Side-chain preferences of a nanobody modelled against a HicB family protein

The surface covered by the binder lay on a HicB family protein from Hyphomicrobiales. It comprised strands bearing aromatic, aliphatic and charged side chains, the neighbouring loops, and a short helix near the end of the modelled chain, which may be only one domain of the protein. The binder was a nanobody (VHH). Every structure and outcome described here came from computation, and none was measured in an assay.

Target sequence: MAKVTYYVALPFVWTEDGELVAGDAKEFQSAGAAVGEAQRMALKAAGAVAFQRHGDPASGEFEDAVVIQRFGNVPNDEQLLGG

Starting nanobody: QVQLQESGGGLVQAGGSLRLSCAASGRDVSIFAMGWYRQAPGKEREFVATISDLGISNYADSVKGRFTISRDNAKNTVYLQMNSLKPEDTAVYYCAALTSYRGLFRLPREETFDYWGQGTQVTVSS

Residues were numbered sequentially along each chain, without an antibody numbering scheme. Each edit was made in the incumbent, the best nanobody up to that point, and judged against it. The first incumbent, the starting design, could not be placed on the target with confidence.

1. For this binder, L54Y in CDR2 was predicted to hinder binding. The edit exchanged a branched aliphatic side chain for a larger aromatic one bearing a hydroxyl. Neither version had a reliable pose, so no contact could account for the decline, and L54 was kept.

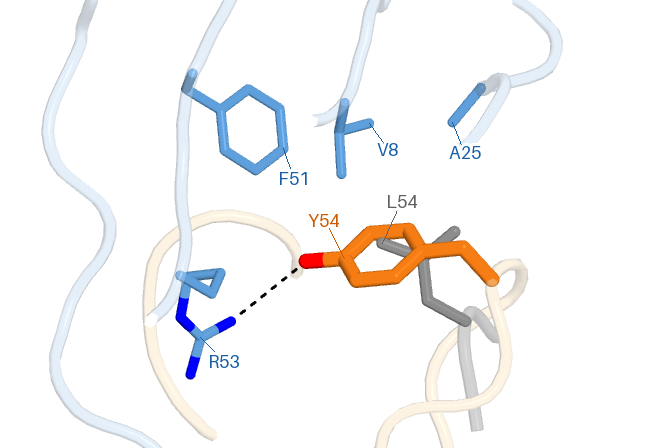
L54Y is shown with the old side chain in gray, the new one in orange, and target residues V8, A25, F51 and R53 in blue. Each close-up shows one of several predicted models, with close polar atoms joined by dashes; the text goes by what most predictions agree on, which may be fewer bonds.

2. With R106S in CDR3, predicted affinity diminished relative to the incumbent. Serine removed both the positive charge and most of the reach of arginine. Which loss mattered was unclear, since the binder's placement remained uncertain, and the edit was dropped.

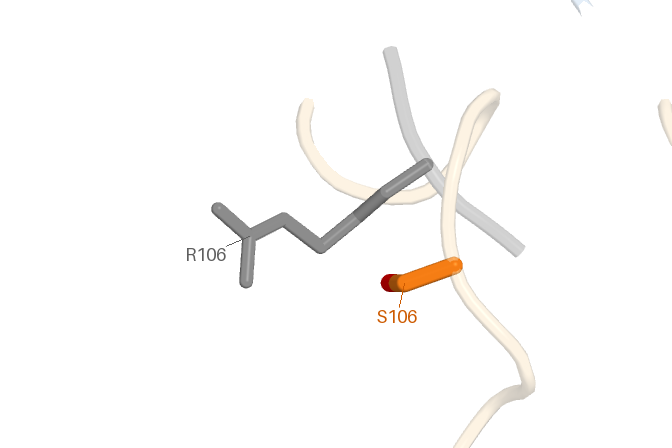
R106S is shown with the old binder laid onto the new pose and no target residue near enough to draw.

3. According to the prediction, the F105Y variant bound the target less well than the incumbent. Only a hydroxyl was added to this CDR3 ring, which suggested that extra polarity or length at its tip was unwelcome. No dependable pose was available to check that inference, and phenylalanine stayed.

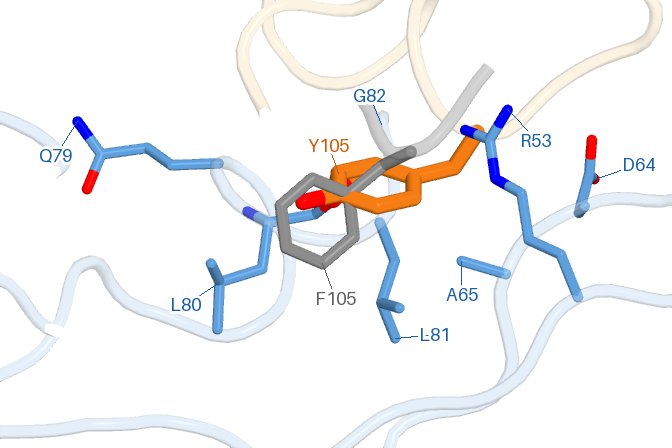
F105Y is shown with target residues R53, D64, A65 and Q79 to G82.

4. On this prediction, R102L would make binding weaker. Leucine kept some hydrocarbon bulk at this CDR3 position but gave up the charge and hydrogen-bond donors of arginine. Contacts could not be assigned with confidence to either residue, and the incumbent stood.

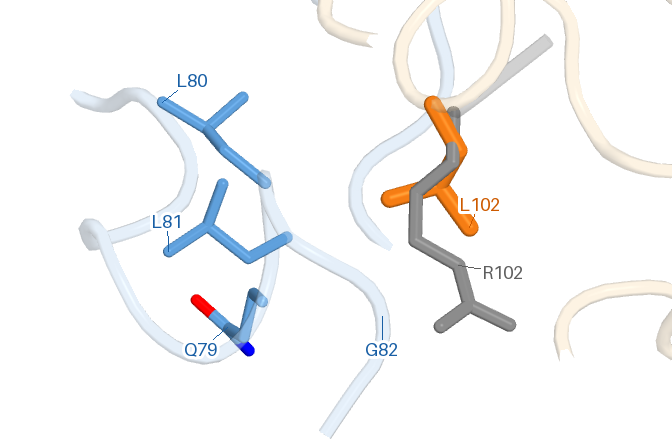
R102L is shown beside target residues Q79, L80, L81 and G82.

5. Given R106Y, modelled binding to the target dropped, and the design was set aside. Like serine at this position, the much larger tyrosine yielded no trustworthy pose. Together the two results suggested that bulk alone could not replace arginine.

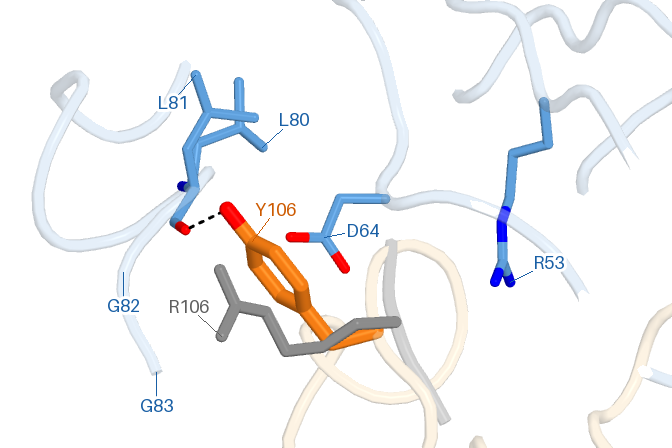
R106Y is shown with target residues R53, D64 and L80 to G83.

6. The CDR3 edit Y101T was predicted to hinder binding. Threonine preserved a hydroxyl but replaced the broad ring with a small, branched side chain. The lost aromatic surface may have mattered, although the complex was too uncertain to show how, and Y101 was retained.

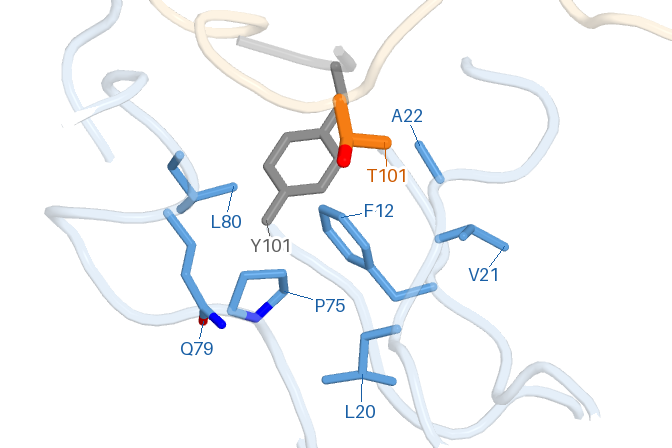
Y101T is shown among target residues F12, L20, V21, A22, P75, Q79 and L80.

7. With Y101D, computed affinity fell below that of the incumbent, which was kept. Aspartate introduced a negative charge that would be costly to bury. Without a settled pose, the simpler inference rested on what it shared with threonine: both were small and polar, and neither had a ring.

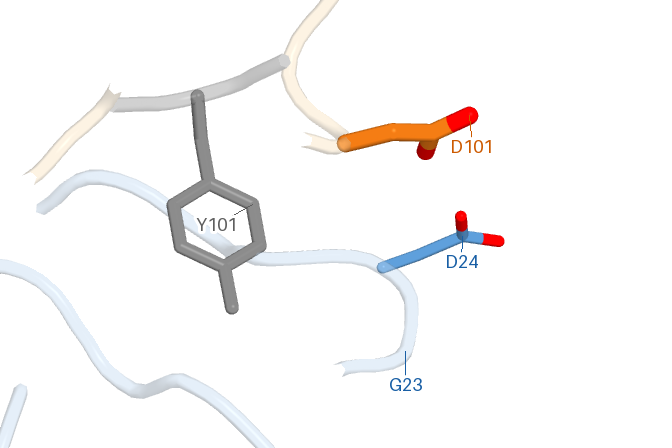
Y101D is shown near target residues G23 and D24, with the old binder laid onto the new pose.

8. The R106A variant was predicted to bind worse than the incumbent and was discarded. Small polar, aromatic and small nonpolar replacements had now all fallen short at this CDR3 position. That pattern pointed to the charge or long, flexible chain of arginine, though no reliable contacts distinguished the two.

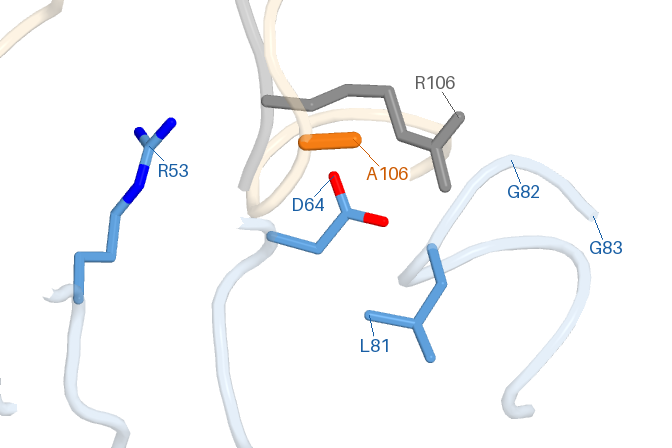
R106A is shown with target residues R53, D64, L81, G82 and G83.

9. As modelled, Y101N would weaken binding. The binder again lacked a credible placement, and the starting design remained the incumbent. Because asparagine resembles aspartate in size but is neutral, charge alone seemed unlikely to explain the losses at this position.

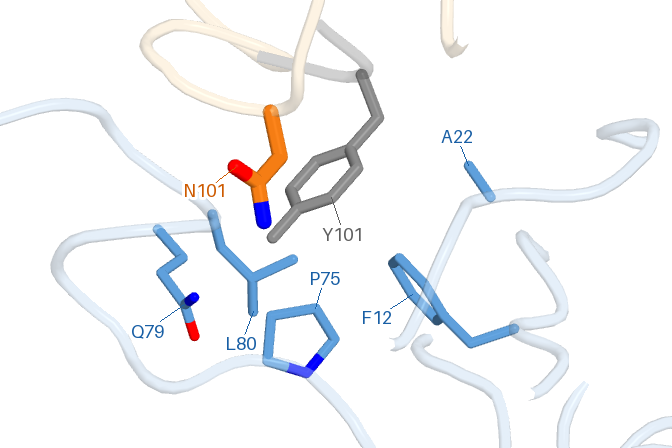
Y101N is shown with target residues F12, A22, P75, Q79 and L80.

10. Given T112W in CDR3, predicted binding rose. Where the incumbent had lacked a reliable pose, this design adopted one, with W112 resting against target G82 just beyond the short helix. Glycine has no side chain to shield its backbone, so a broad indole plausibly found a surface there that threonine could not cover. The design became the incumbent.

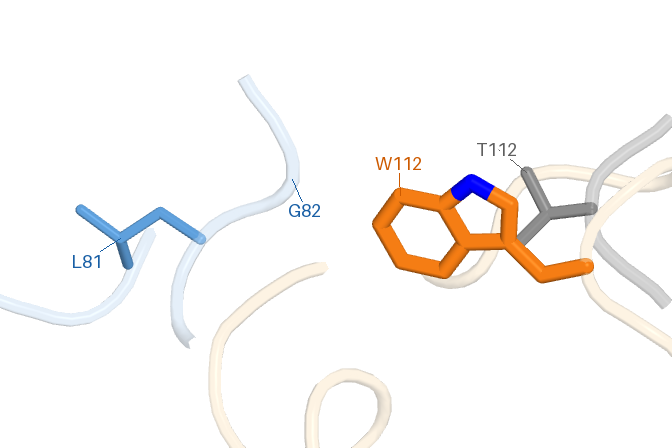
T112W is shown beside target residues L81 and G82.

11. For the binder now carrying W112, L54W was predicted to hinder binding severely. In the incumbent, L54 lay against V8 on a target strand; with tryptophan, the complex was no longer confidently placed. As tyrosine had also fared worse, this site probably lacked room for a large aromatic ring. Leucine was kept.

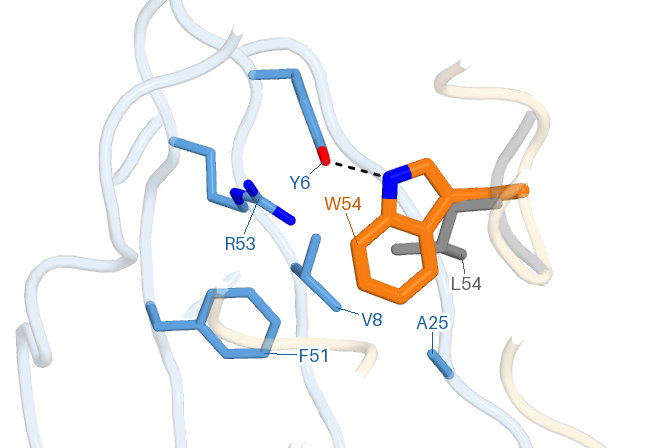
L54W is shown among target residues Y6, V8, A25, F51 and R53.

12. With R102S, expected affinity diminished sharply, and the edit was not carried forward. Binder R102 had rested against target G82, whereas the serine variant lost the well-defined pose altogether. Taken with the leucine result, this suggested that the end of the target helix favored the reach or positive charge of arginine.

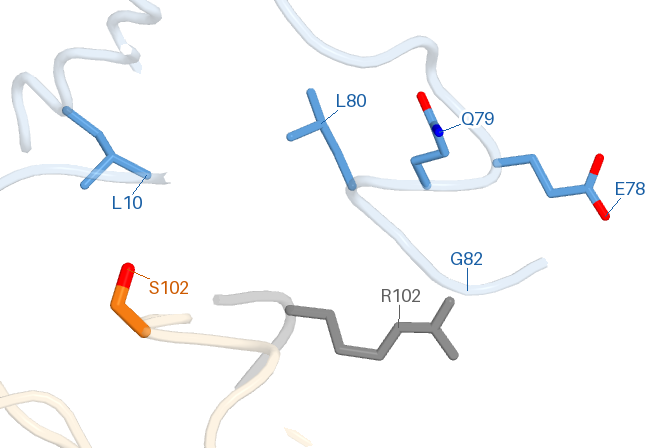
R102S is shown with target residues L10, E78, Q79, L80 and G82, the variant being laid onto the earlier design's pose.

13. According to the prediction, the S30R variant bound the target better than the incumbent. Serine at this CDR1 position had made no consistent contact. Arginine formed a salt bridge with target D24 and a hydrogen bond to the backbone of target G23, so its length and charge appeared well suited to this acidic loop. S30R joined T112W in the incumbent.

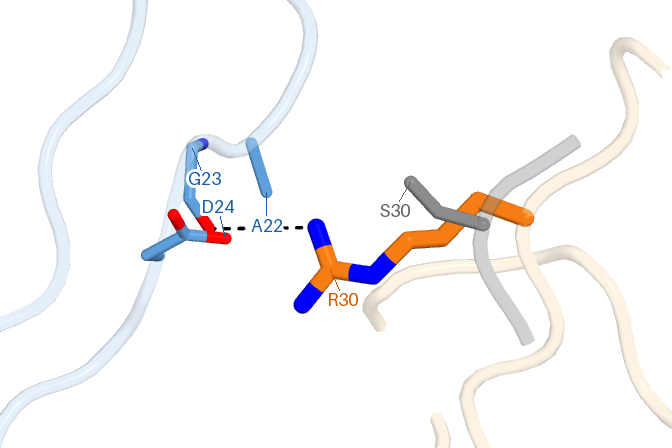
S30R is shown beside target residues A22, G23 and D24.

14. On this prediction, S52N in CDR2 would make binding stronger. S52 had no persistent partner, and N52 only grazed target R53. Elsewhere, binder L54 gained packing against target E27, while binder R106 lost its salt bridge with target D64. So faint a direct contact hardly explained the gain, which may have reflected a small adjustment of the loop or pose. The edit was carried forward.

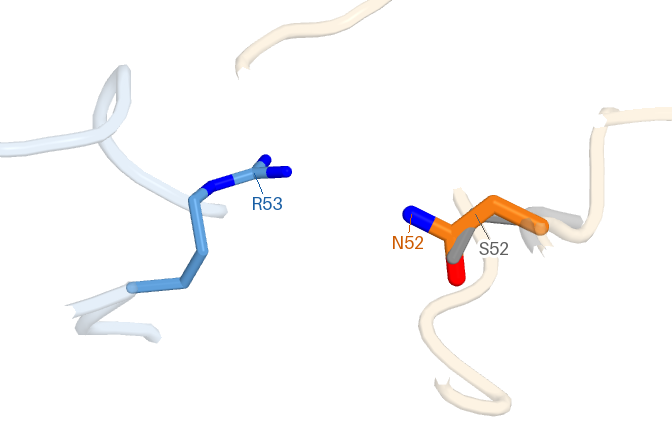
S52N is shown beside target residue R53.

15. Given Y101I, computed binding dropped. Y101 had nestled against target F12, A22, P75 and L80; isoleucine kept F12 and L80 and reached L10, but lost A22 and P75. Binder R30 traded its salt bridge with target D24 for a hydrogen bond to the backbone of A22, and binder R102 traded its hydrogen bond to the backbone of target Q79 for packing against L81. Binder R106 regained its salt bridge with target D64, while binder W112 parted from target G82. Hydrophobicity alone thus seemed insufficient, and all the replacements at position 101 were consistent with a need for the ring's span. Tyrosine stayed.

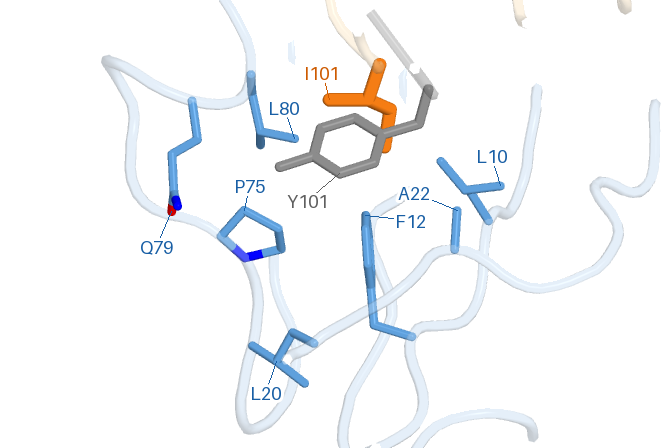
Y101I is shown among target residues L10, F12, L20, A22, P75, Q79 and L80.

16. For this binder, F105I was predicted to hinder binding greatly, and the incumbent stood. F105 had lain against target L10, F51, A65 and L80, with a hydrogen bond between its backbone and that of A65. Isoleucine preserved all but the L10 contact, and binder R102 also lost its packing against target G82. These modest changes only partly explained so large a decline. With F105Y, the result suggested a site fitted to a flat, wholly nonpolar ring.

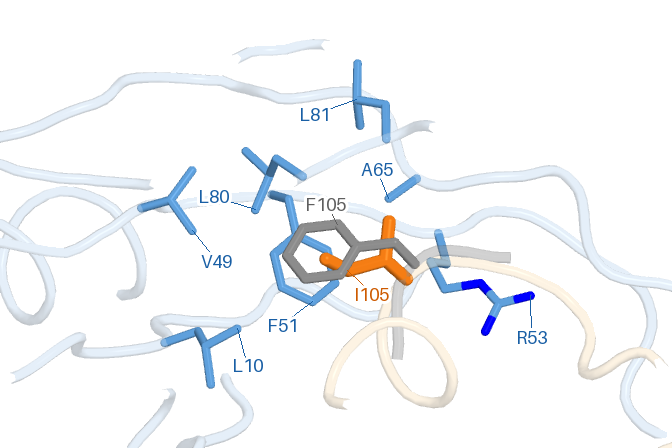
F105I is shown among target residues L10, V49, F51, R53, A65, L80 and L81.

The best design of the series carried S30R+S52N+T112W. It ranked far above the starting nanobody, and its interface was predicted with moderate confidence.

Final nanobody: QVQLQESGGGLVQAGGSLRLSCAASGRDVRIFAMGWYRQAPGKEREFVATINDLGISNYADSVKGRFTISRDNAKNTVYLQMNSLKPEDTAVYYCAALTSYRGLFRLPREEWFDYWGQGTQVTVSS

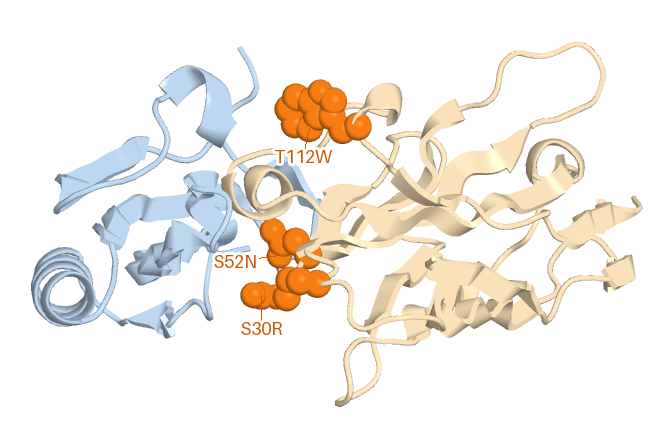
The whole final complex is shown with the target in pale blue, the binder in pale orange, and the side chains that differ from the start as orange spheres.

Overall, the predictions favored a binder whose CDR3 covered the nonpolar surface formed by the target's strands and short helix. Binder Y101 spanned target F12, A22, P75 and L80, binder F105 met target L10, F51, A65 and L80, and binder L104 also lay against target L10. The backbones of L104 and F105 added hydrogen bonds to target R53 and A65, respectively. Around the end of the helix, long or broad side chains were preferred: R102 bonded to the backbone of target Q79, R102 and W112 both rested on target G82, and R106 lay against target D64 and L81.

Beyond CDR3, the predictions favored arginine at binder position 30 facing target D24, asparagine over serine at 52, and leucine at 54 against target V8, E27 and F51. Other modelled contacts went untested: binder F32 with target A22, binder I56 with target Y6, R53 and F62, and binder N58 with the backbone of target G60. Target E61 formed a salt bridge with framework K64 of the binder but also lay near the like charge of binder D61.

The changes to avoid, on these predictions, were large aromatics at binder position 54, small polar or aliphatic residues at 101, a hydroxylated ring or branched chain at 105, and the loss of arginine at 102 or 106.